Scientist: The target is structural protein P5 from an unclassified Salinivibrio: MKKATLTLAVLAVLLMLARLKTGKNTMTVSGDKERGIRNKNPLNIEYQKNNDWHGQTGHDGRFAIFSSPVYGFRAAARIIENYREKYGLDTLAGVICRWAPKSENNTSAYISYVAEQTGLAPNSVIDASNIVPVLAAMVAFENGAEYASYYDTDTIAKGVQLA

The starting binder is: SSDEEEEDELLDLLAKLMVKVVKKSGNASKMLKQMFAILKPVGLSKKQQKKMKKYMKENLSRGQYDDFLEEFKKYQAAQAAAN

Structure prediction before any mutation:
Amino acid sequence: MKKATLTLAVLAVLLMLARLKTGKNTMTVSGDKERGIRNKNPLNIEYQKNNDWHGQTGHDGRFAIFSSPVYGFRAAARIIENYREKYGLDTLAGVICRWAPKSENNTSAYISYVAEQTGLAPNSVIDASNIVPVLAAMVAFENGAEYASYYDTDTIAKGVQLA
Amino acid sequence: SSDEEEEDELLDLLAKLMVKVVKKSGNASKMLKQMFAILKPVGLSKKQQKKMKKYMKENLSRGQYDDFLEEFKKYQAAQAAAN
Repeated sequence: MKKATLTLAVLAVLLMLARLKTGKNTMTVSGDKERGIRNKNPLNIEYQKNNDWHGQTGHDGRFAIFSSPVYGFRAAARIIENYREKYGLDTLAGVICRWAPKSENNTSAYISYVAEQTGLAPNSVIDASNIVPVLAAMVAFENGAEYASYYDTDTIAKGVQLA
Repeated sequence: SSDEEEEDELLDLLAKLMVKVVKKSGNASKMLKQMFAILKPVGLSKKQQKKMKKYMKENLSRGQYDDFLEEFKKYQAAQAAAN
């Protein structure tokens, strides 16, 4: 009984994949993108009832929604600065461990990915000289590698400048 | 191989295909809703559920995994209510 229902599920999902591969690419409209992209919240900042970020226009029940991704990047830069100020966490590994705790995330893969994309070591300090490429690498890990170049450097830098 | 070994192989293949669908589509939320509708009649054991969750955590982006967990929790609640 379970083997048969598992086999049917495998076949159904395989058919879904085959339809996606046959070049029936749906044009990516706003509603057909990953959640962080749709929310203009590329680093998936969680909604907090008592925390109203600049440019925040709402939430989706879990994550904040911004009017522009620039404000999403500003909020991310502010959170990283708060880690330094409140907890003394300023290394790549320290920041990512706080951002995406091991209990809920593949934190070691996250650190490795960002380190590889930026050329930083896990114990490198995040500062003004490297925060923009760090955030860019985080976008890809948060939303999928297919979004690695979705935002240009100037958009990320503008958010950091506003923080 | 035993029926349990065949189910284990099918589960491994299913999880792998689910990740491929998510990544090819670029929209985890939409695809996972559809795939969990397909999974609804499949009564995964607690061991099988833990195995799937681990595979997804290791192979999905952070946002994709959040979308997976949202649907997975609904699946788990529906399975508990059916028992």

All structures and effects of sequence changes are computed predictions, not measurements.

What happens with asparagine in place of Gly26, aspartate in place of Gln48 and glutamate in place of Asp67?

Colleague: Predicted binding is reduced. The binder's loop loses backbone hydrogen bonds from position 26 to target Tyr147 and from 27 to target Glu34. Asp48 and Glu67 form salt bridges with target Lys2 and Arg38, but apparently these don't compensate.

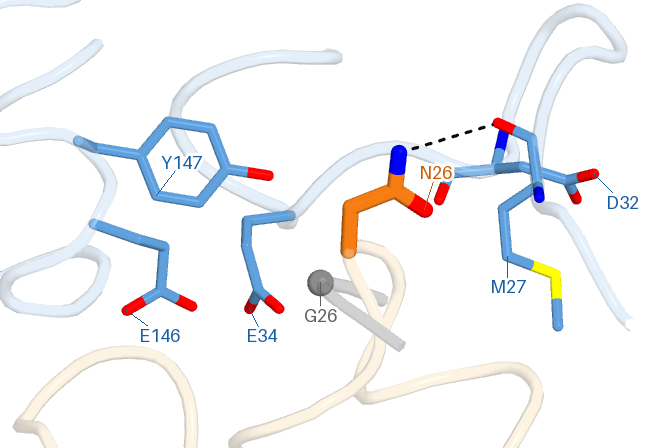
Asparagine (orange) in place of Gly26 (gray), with target residues including Glu34 and Tyr147 (blue). Only one of the repeated predictions is pictured each time, with dashes for its possible hydrogen bonds; some don't hold up in repeat predictions, and the text doesn't count them.

Scientist: And arginine in place of Lys20, with glutamine in place of Arg62?

Colleague: The pair reduces predicted binding. Position 20 still rests against target Leu17, so the likelier cause is 62, in helix 4. Glutamine gives up arginine's salt bridge to target Glu142 and its hydrogen bonds to target Trp99, Asn105 and Phe141.

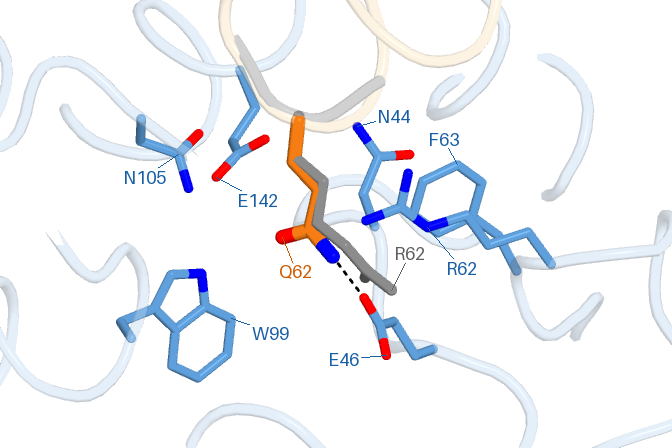
Glutamine in place of binder Arg62, old binder overlaid on the new pose, with target Glu46, Trp99 and Glu142.

Scientist: What about isoleucine in place of Leu13, arginine in place of Gly26 and aspartate in place of Asn27?

Colleague: Predicted binding is greatly reduced. Ile13 still meets target Val10, but loop positions 26 and 27 lose all steady contact, including hydrogen bonds to target Gly31, Glu34 and Tyr147. Glycine may allow a backbone shape that larger residues disfavor.

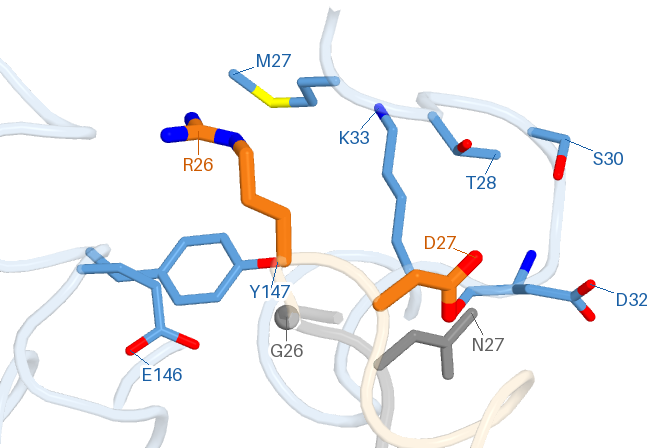
Arginine and aspartate in place of Gly26 and Asn27, with target Asp32, Lys33 and Tyr147.

Scientist: Lysine in place of Asp66?

Colleague: Predicted binding is improved, and this becomes the reference, the design that later trials build on. In helix 4, aspartate paired with target Arg62. Lysine pairs with target Glu46 and lies against target Arg62 and Phe63, which seems to outweigh having a like charge nearby.

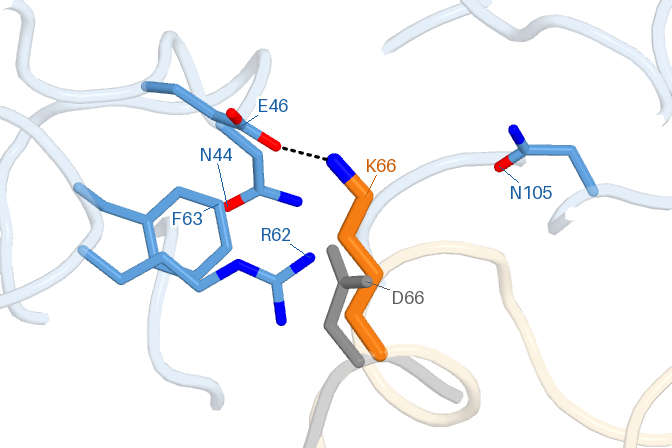
Lysine in place of Asp66, with target Glu46, Arg62 and Phe63.

Scientist: How does leucine in place of Ser61 fare?

Colleague: It sharply reduces predicted binding. This loop serine hydrogen-bonded to the backbone of target Glu142. Leucine loses that bond and sits against target Phe141 and Gly144, suggesting that the site suits a small polar residue.

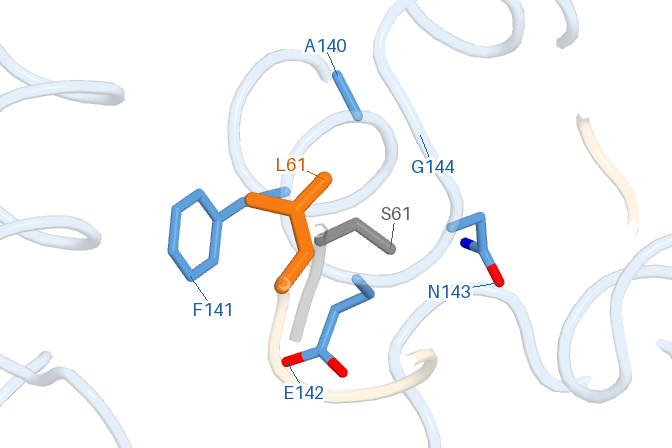
Leucine in place of Ser61, with target Phe141, Glu142 and Gly144.

Scientist: Alanine in place of both Lys20 and Lys66, plus phenylalanine in place of Tyr65?

Colleague: Together they improve predicted binding, and all enter the reference. Ala20 still touches target Leu17, and position 65 still only grazes target Glu104. Ala66 keeps target Phe63 without putting a positive charge beside target Arg62, while the binder's own Arg62 takes over the salt bridge to target Glu46. That rearrangement may help, but no substitution is isolated.

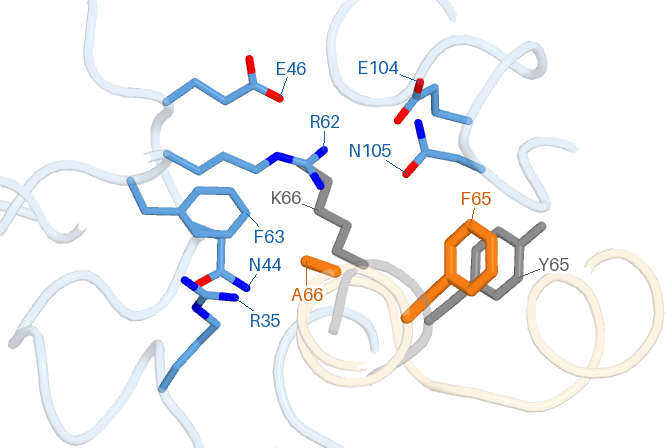
Alanine in place of Lys66 and phenylalanine in place of Tyr65, with target Glu46, Arg62, Phe63 and Glu104.

Scientist: What of leucine in place of Ala15, phenylalanine in place of Leu32 and lysine in place of Glu58?

Colleague: Here predicted binding is reduced, and the contacts don't say why. Positions 15 and 32 have no steady partner on the target, and 58 keeps its backbone hydrogen bond to target Asn106.

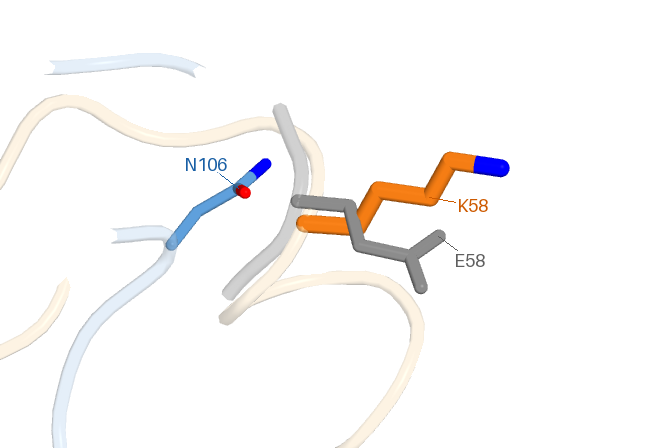
Lysine in place of Glu58, with target Asn106.

Scientist: Asparagine in place of Leu44, with tryptophan in place of Ala66?

Colleague: Predicted binding is essentially unchanged, so the reference stays. Loop position 44 only brushes target Lys2 either way. Tryptophan reaches target Arg62 as well as Phe63, but the pair brings no net gain.

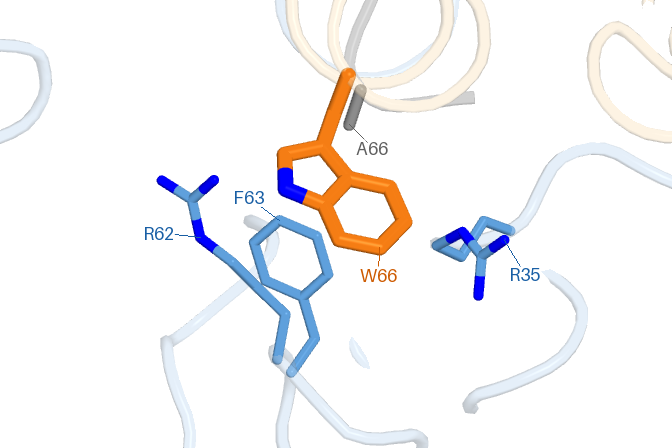
Tryptophan in place of Ala66, with target Arg62 and Phe63.

Scientist: And aspartate in place of Asn27 on its own?

Colleague: That reduces predicted binding. Asparagine hydrogen-bonded to the backbone of target Gly31 and lay against target Asp32. Aspartate loses both, plausibly because its side chain cannot donate a hydrogen bond and brings negative charge to an acidic loop.

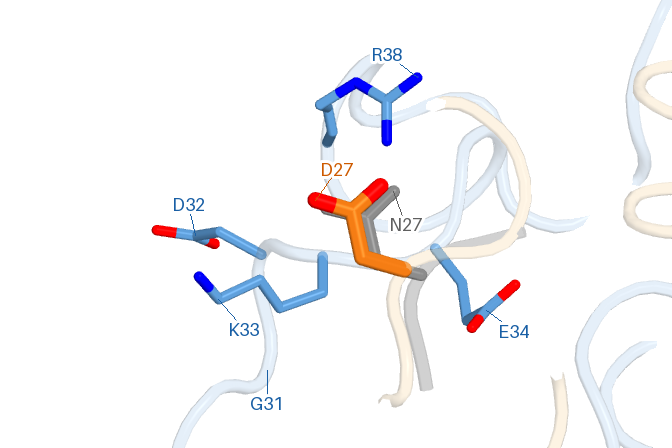
Aspartate in place of Asn27, with target Gly31, Asp32 and Glu34.

Scientist: Aspartate in place of Glu7, with phenylalanine in place of Ile38?

Colleague: They leave predicted binding about the same, and neither is kept. The shorter Asp7 largely withdraws from target Lys2 and Lys3. In helix 2, Phe38 keeps target Ala12 and trades target Ala9 for Met16, one hydrophobic contact for another.

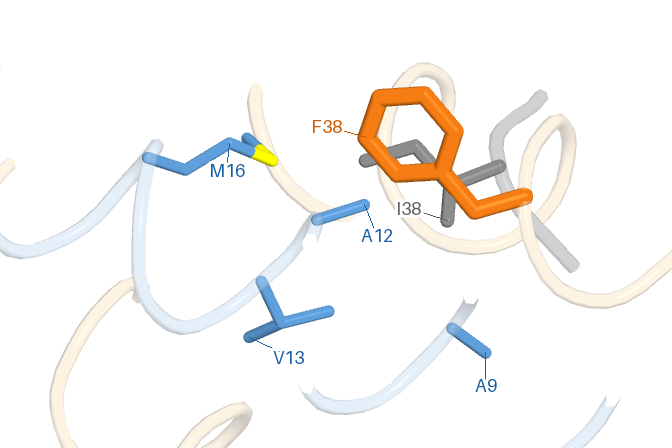
Phenylalanine in place of Ile38, with target Ala9, Ala12 and Met16.

Scientist: What does methionine in place of Glu7 do?

Colleague: Predicted binding hardly moves, and the reference stands. Methionine lies against target Lys2 and Lys3 as glutamate did, and adds target Leu6. The charge at this helix 1 position seems dispensable.

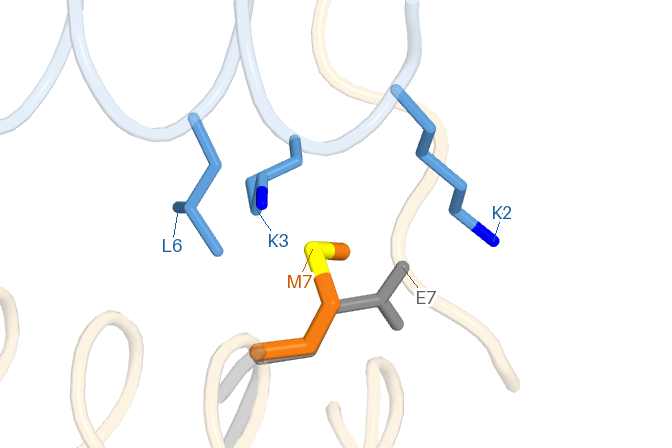
Methionine in place of Glu7, with target Lys2, Lys3 and Leu6.

Scientist: Glycine in place of Ser29, and lysine in place of Arg62?

Colleague: This trial reduces predicted binding. Ser29 had only a glancing contact with target Arg38. Lys62 stays positive yet loses the salt bridges to target Glu46 and Glu142 and the hydrogen bond to target Asn105. Arginine's branched tip probably links partners that lysine cannot, though glycine could also loosen helix 2.

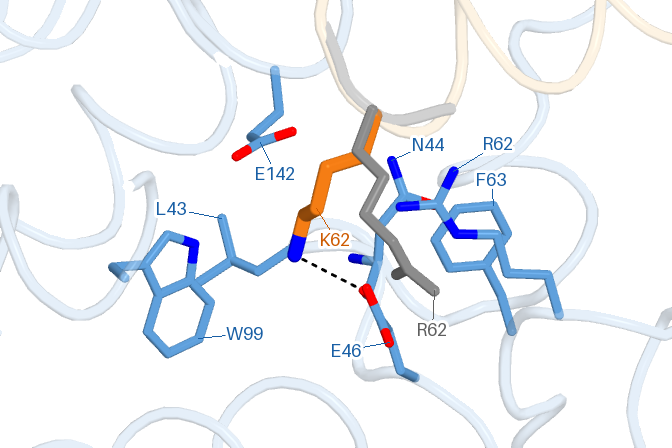
Lysine in place of binder Arg62, old binder overlaid on the new pose, with target Asn44, Glu46 and Glu142.

Scientist: How about alanine in place of Glu6?

Colleague: Predicted binding holds level, and Glu6 stays. Its salt bridge from helix 1 to target Lys3 disappears, but binder Asp3 pairs with that lysine, perhaps compensating.

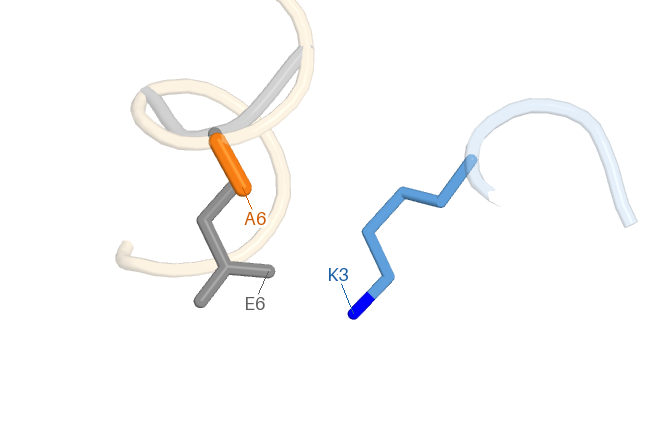
Alanine in place of Glu6, with target Lys3.

Scientist: Phenylalanine in place of both Leu32 and Ala66?

Colleague: Predicted binding is improved, and both join the reference. Position 32 still has no steady target contact. Where alanine touched only target Phe63, the Phe66 ring also meets target Arg62 and Glu104. That broader packing is a plausible cause, though Phe32 may contribute indirectly.

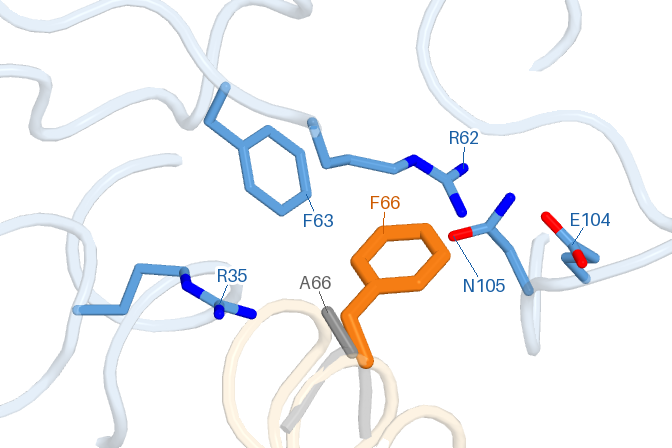
Phenylalanine in place of Ala66, with target Arg62, Phe63 and Glu104.

Scientist: Glutamine in place of Arg62, with lysine in place of Phe66?

Colleague: With these, predicted binding is reduced. Glutamine makes hydrogen bonds around target Asn105 but cannot form salt bridges to target Glu46 and Glu142, and Lys66 retains only target Phe63. Either loss could matter.

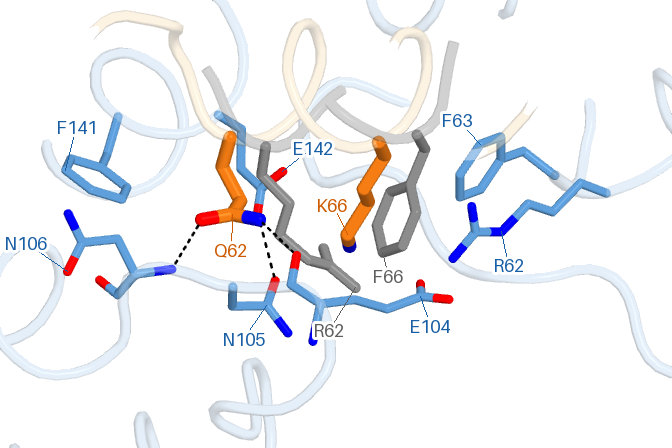
Glutamine in place of binder Arg62 and lysine in place of Phe66, with target Phe63, Asn105 and Glu142.

Scientist: Which design is best overall?

Colleague: The one carrying Ala20, Phe32, Phe65 and Phe66. Its predicted binding is greatly improved over the start, and its interface is modelled with confidence: SSDEEEEDELLDLLAKLMVAVVKKSGNASKMFKQMFAILKPVGLSKKQQKKMKKYMKENLSRGQFFDFLEEFKKYQAAQAAAN

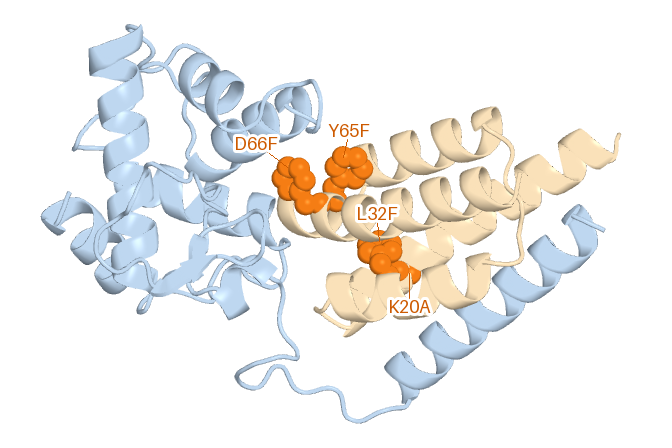
The final complex, with the target pale blue, the binder pale orange and the changed side chains as orange spheres.

Scientist: So what does this target want from a binder?

Colleague: The predictions favor arginine at binder position 62, bridging target Glu46 and Glu142, and a small hydrogen-bonding serine at 61. They favor Gly26 and the neutral amide of Asn27 against the target's acidic loop. At 66 they favor phenylalanine beside target Phe63, though it arrives together with Phe32, and the tryptophan trial shows no gain.

Binder Leu10, Leu14, Leu17, Val21 and Met35 cover the target's hydrophobic N-terminal helix, although no trial tests them, while positions 6, 7 and 38 appear tolerant. The predictions argue against leucine at 61 and aspartate at 27 and, from combined substitutions only, against larger residues at 26 and glutamine or lysine at 62.